# Side-chain replacements in a nanobody modelled against a Minwuia cupin

Target, a cupin domain-containing protein from Minwuia: MAMTEHARATADACYMIDTGAQRFRAHDTADFWPKMMAGEIEGEALVSFFRMESDFPHWEMHPEGDELFVLHSGEIKVVLEQDGAETVFRLKARQTCVIPRGAWHFAYCVAPGDLTVITFGEGTQHRAVDGAPGTAA

Starting nanobody binder, numbered sequentially along its chain: QVQLVESGGALVQPGGSLRLSCAASGFTDDAPLYRWYRQAPGKEREWVAGMLTFLDLTSYEDSVKGRFTISRDDARNTVYLQMNSLKPEDTAVYYCNVKGSKDYWGQGTQVTVSS

All structures and changes in binding described here are computed, and none has been confirmed by measurement.

1. In the binder's CDR1, Asp30 grazes target Gln125 and His126, and Pro32 grazes target Thr124. How does Asp30His/Pro32Arg compare with the starting design?

Prediction: It ranks worse and yields no reliable bound structure. The larger side chains may fit poorly here, but their effects cannot be separated. The starting design remains the current lead.

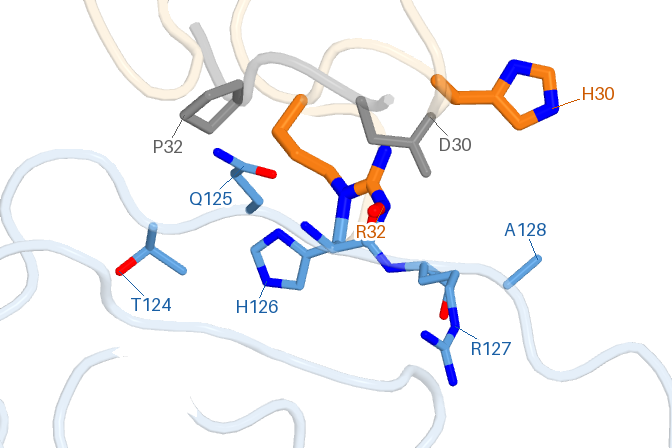
Asp30His/Pro32Arg near target Thr124, Gln125 and His126, with old side chains in gray, new ones in orange and target residues in blue. These views use one predicted model apiece and draw its polar contacts as dashes; the description keeps to bonds found in a majority of the models.

2. Binder Leu57, in CDR2, rests against Trp33, Pro34 and Met37 of a target helix, while binder Asp30 skims target Gln125 and His126. What follows from Asp30Ser/Leu57Arg?

Prediction: The pair is predicted to be damaging and is dropped. The binder's placement is uncertain, though a charged arginine plausibly suits this nonpolar patch less well than leucine.

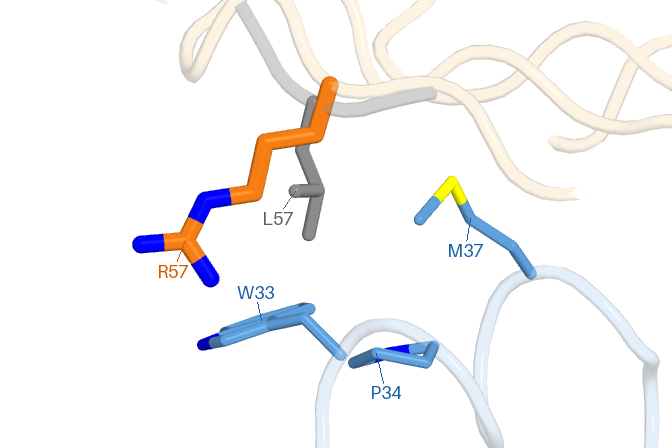
Leu57Arg beside target Trp33, Pro34 and Met37.

3. Also in CDR2, binder Leu52 contacts target Trp33 and Met37, and binder Phe54 contacts target Trp33 and His126. How does Leu52Phe/Phe54Arg fare?

Prediction: It comes out far behind, with no dependable binding arrangement, so the lead is unchanged. Phenylalanine may crowd the helix, or arginine may be a poor substitute for an aromatic ring.

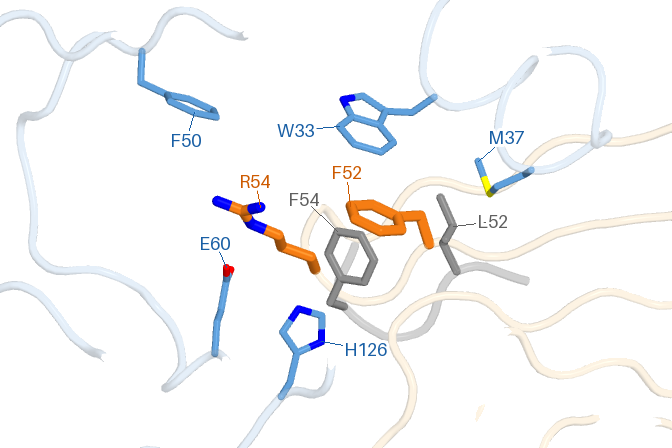
Leu52Phe/Phe54Arg near target Trp33, Met37 and His126.

4. Binder Phe54 lies against target Trp33 and His126, and binder Leu57 against target Trp33, Pro34 and Met37. What is the effect of Phe54Trp/Leu57Met?

Prediction: This variant ranks better and becomes the current lead. Both new residues keep the same partners. A broader ring and a more flexible nonpolar chain may fit that surface more closely, though neither replacement can be credited alone.

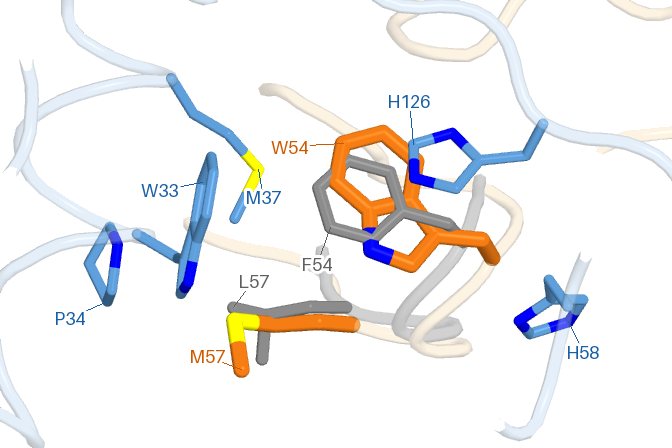
Phe54Trp/Leu57Met with target Trp33, Pro34, Met37 and His126.

5. The lead's Trp54 meets target Trp33 and His126, and its Ser59, also in CDR2, sits against target Pro34 and Met37. Where does Trp54Pro/Ser59Leu rank?

Prediction: It is a large predicted loss and is discarded. No trustworthy complex emerges. Proline removes the aromatic surface and constrains the backbone, while leucine may need more room than serine's site offers.

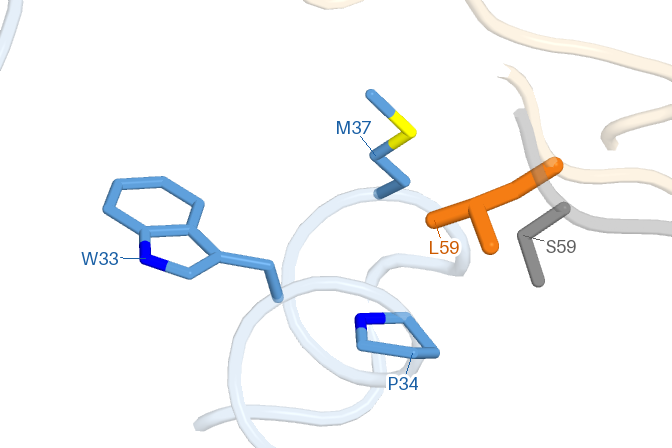
Ser59Leu next to target Trp33, Pro34 and Met37.

6. Binder Leu52 and Leu55 in CDR2 both touch target Trp33, and Leu52 also reaches target Met37. What does Leu52Asp/Leu55Val do?

Prediction: It is predicted to be strongly deleterious, and both leucines stay. The binding geometry is unresolved, but burying aspartate's charge against nonpolar groups would probably be costly, and valine has less reach than leucine.

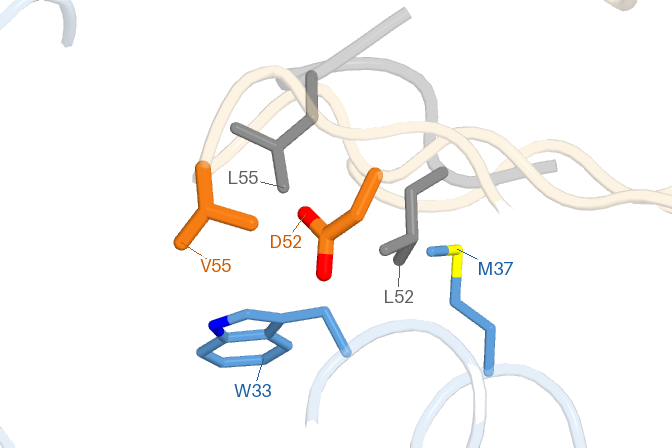
Leu52Asp/Leu55Val facing target Trp33 and Met37.

7. Binder Met51, in CDR2, only brushes target Met37, while Lys99 in CDR3 forms a salt bridge with Glu122 in a target loop. How does Met51Ile/Lys99Tyr compare with the lead?

Prediction: It ranks worse and is not kept. Ile51 remains marginal to Met37, and Tyr99 makes only faint contact with target Glu122 and Gly123. Losing the charge pair is the likelier cause.

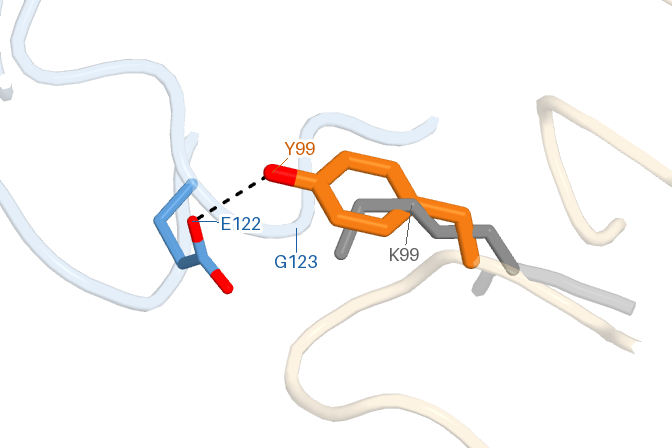
Lys99Tyr near target Glu122 and Gly123.

8. Binder Leu52 nestles against target Trp33 and Met37, and binder Lys99 pairs with target Glu122. What is expected of Leu52Phe/Lys99Gln?

Prediction: A large loss is predicted, without a credible bound model, and the lead stands. Neutral glutamine cannot form the salt bridge. Both variants carrying Phe52 rank far worse, which hints at limited room there, although each includes another replacement.

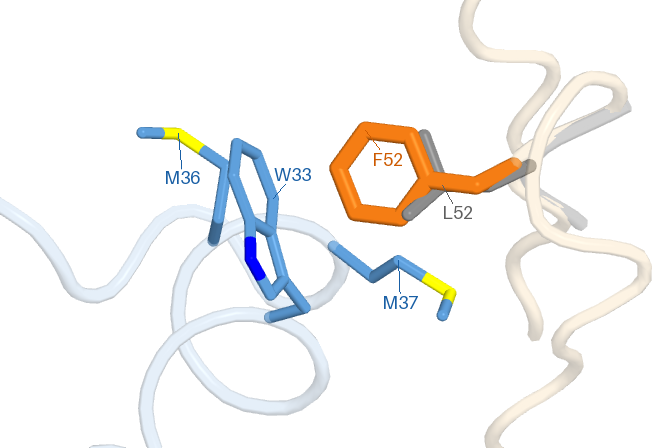
Leu52Phe against target Trp33, Met36 and Met37.

9. Binder Met57 covers target Trp33, Pro34 and Met37, and Ser101 in CDR3 lightly touches target Gly123. How does Met57Glu/Ser101Thr fare?

Prediction: It comes out behind and is set aside. Glu57 retains only a slight contact with Met37, and binder Arg35 no longer rests on that target residue. Thr101 reaches target Pro63 and binder Trp54 gains target His58, but these additions apparently cannot offset the weaker contact with the helix.

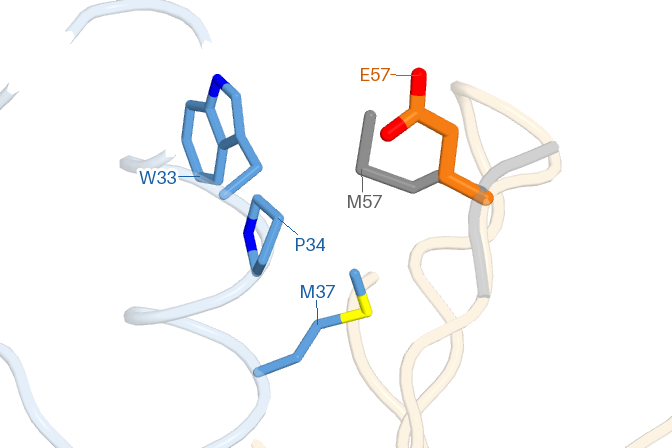
Met57Glu beside target Trp33, Pro34 and Met37.

10. In the current lead, Asp30 has no consistent partner on the target, and Pro32 skims target Thr124 and His126. What results from Asp30Ala/Pro32Glu?

Prediction: The pair is predicted to be highly advantageous, and this variant takes the lead. Glu32 lies against target Gln125 and His126, hydrogen bonding to both the backbone and side chain of His126. The backbone of Ala30 hydrogen bonds to Gln125, which binder Asp29 now also contacts. Together, the replacements seem to anchor CDR1 on this target strand.

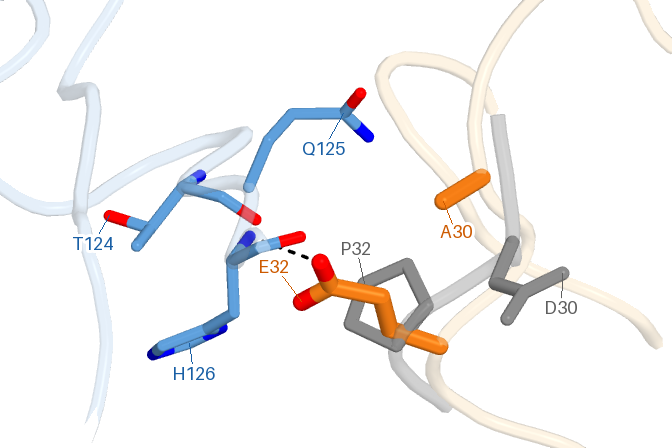
Asp30Ala/Pro32Glu along target Thr124, Gln125 and His126.

11. Binder Leu33, in CDR1, contacts target Met36 and Met37, and binder Leu52 contacts both of these and Trp33. What happens with Leu33Ile/Leu52Ile?

Prediction: The variant ranks worse, so the leucines are retained. Ile33 has no lasting target contact, and Ile52 keeps Trp33 and Met37 but loses Met36. Isoleucine branches closer to the backbone, suggesting that shape matters here as well as hydrophobicity.

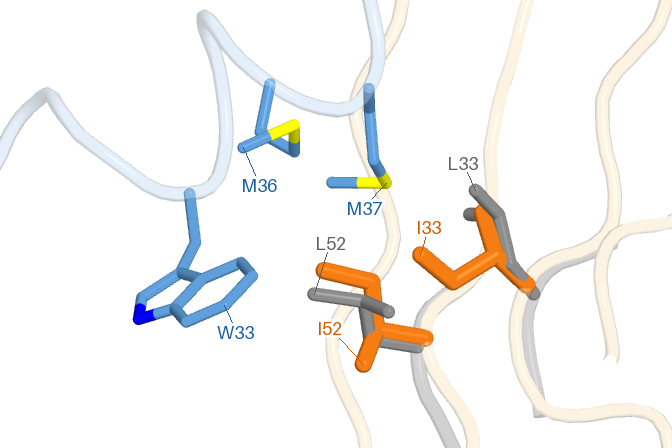
Leu33Ile/Leu52Ile near target Trp33, Met36 and Met37.

12. In CDR3, binder Ser101 grazes target Gly123 and Gln125, while Lys102 makes no regular contact with the target. How does Ser101Ile/Lys102Gly rank?

Prediction: It comes out ahead and is carried forward as the lead. Ile101 settles against target Pro63 and Gln125, plausibly burying more surface than serine can. Gly102 also lacks a steady partner, so the contacts do not explain any contribution it makes.

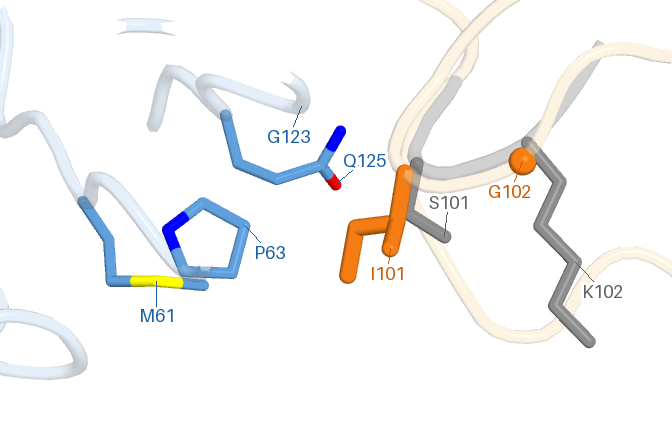
Ser101Ile/Lys102Gly with target Pro63, Gly123 and Gln125.

13. In CDR1, binder Asp29 just reaches target Gln125, while Glu32 rests against target Gln125 and His126 and hydrogen bonds to the latter. What is the effect of Asp29Glu/Glu32Asn?

Prediction: It is predicted to be deleterious and is not adopted. Glu29 stays peripheral. Asn32 bonds to the backbone of target Thr124 instead of to His126, and binder Ile101 loses target Pro63. The shorter, neutral side chain probably cannot reproduce glutamate's interactions.

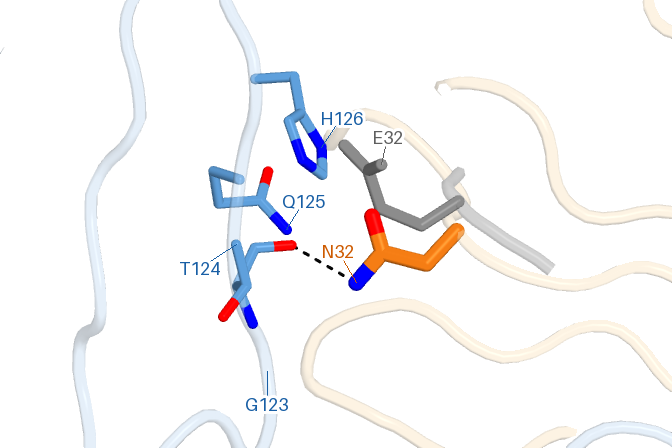
Glu32Asn near target Thr124, Gln125 and His126.

14. Binder Glu32 hydrogen bonds to the backbone and side chain of target His126, and binder Leu55 leans on target Trp33. Where does Glu32Gln/Leu55Phe stand?

Prediction: It falls far behind, leaving the lead in place. Gln32 contacts target Thr124 and Gln125 and still bonds to His126, but no longer to its backbone. Phe55 keeps Trp33, while binder Met57 loses target Pro34. Either the missing carboxylate or a bulky ring disturbing CDR2 could be responsible.

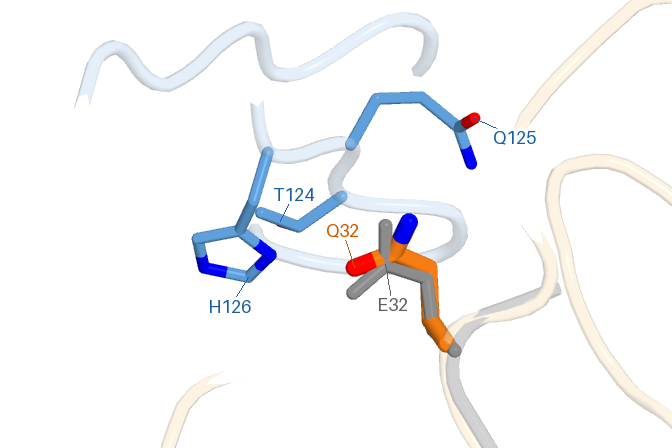
Glu32Gln beside target Thr124, Gln125 and His126.

15. Binder Asp29 has only a glancing contact with target Gln125, and binder Leu55 sits against target Trp33. How does Asp29Tyr/Leu55Gly compare with the lead?

Prediction: It ranks worse and is left behind. Tyr29 spreads over target Met61, Pro63 and Gln125, and binder Leu33 gains target Met36, but Gly55 has no stable contact. Binder Glu32 switches to target Gly123, bonding to its backbone and giving up the Gln125 contact and the hydrogen bonds to His126. The new contacts appear not to make up for those lost.

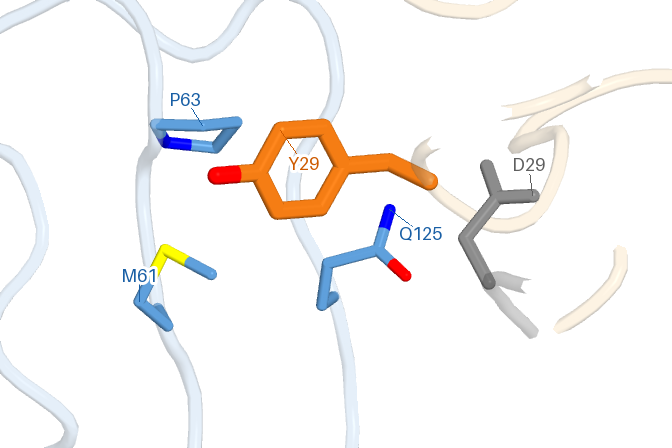
Asp29Tyr with target Met61, Pro63 and Gln125.

The best design overall is variant 12, which carries Asp30Ala/Pro32Glu/Phe54Trp/Leu57Met/Ser101Ile/Lys102Gly. It ranks far better than the starting design, and its interface is predicted with confidence.

Final sequence: QVQLVESGGALVQPGGSLRLSCAASGFTDAAELYRWYRQAPGKEREWVAGMLTWLDMTSYEDSVKGRFTISRDDARNTVYLQMNSLKPEDTAVYYCNVKGIGDYWGQGTQVTVSS

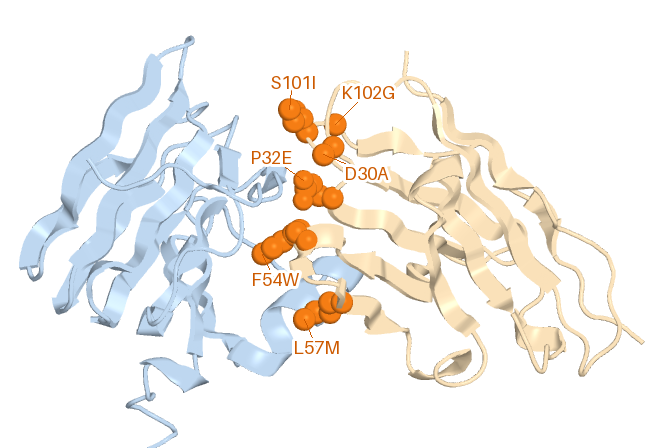
The whole final complex, with the target in pale blue, the binder in pale orange and side chains that differ from the start as orange spheres.

On the target helix bearing Trp33, Pro34 and Met37, the predictions favor well-fitted nonpolar side chains: binder leucines at 33, 52 and 55, tryptophan at 54 and methionine at 57, with the small Ser59 alongside. Binder Arg35 and framework Trp47 also contact Met37 and hydrogen bond to its backbone, though neither is varied here.

Across the rest of the site, the predictions favor binder glutamate at 32 to hydrogen bond with target His126, alanine at 30 with its backbone bonded to target Gln125, lysine at 99 to pair with target Glu122, and isoleucine at 101 against target Pro63 and Gln125.

Because replacements come in pairs, these individual preferences are inferences. The predictions argue against charges at binder positions 52, 54 and 57, changes to the shape of the leucines, removal of the charge at 32 or 99, and new peripheral contacts that come at the expense of those with target Trp33, Met37 or His126.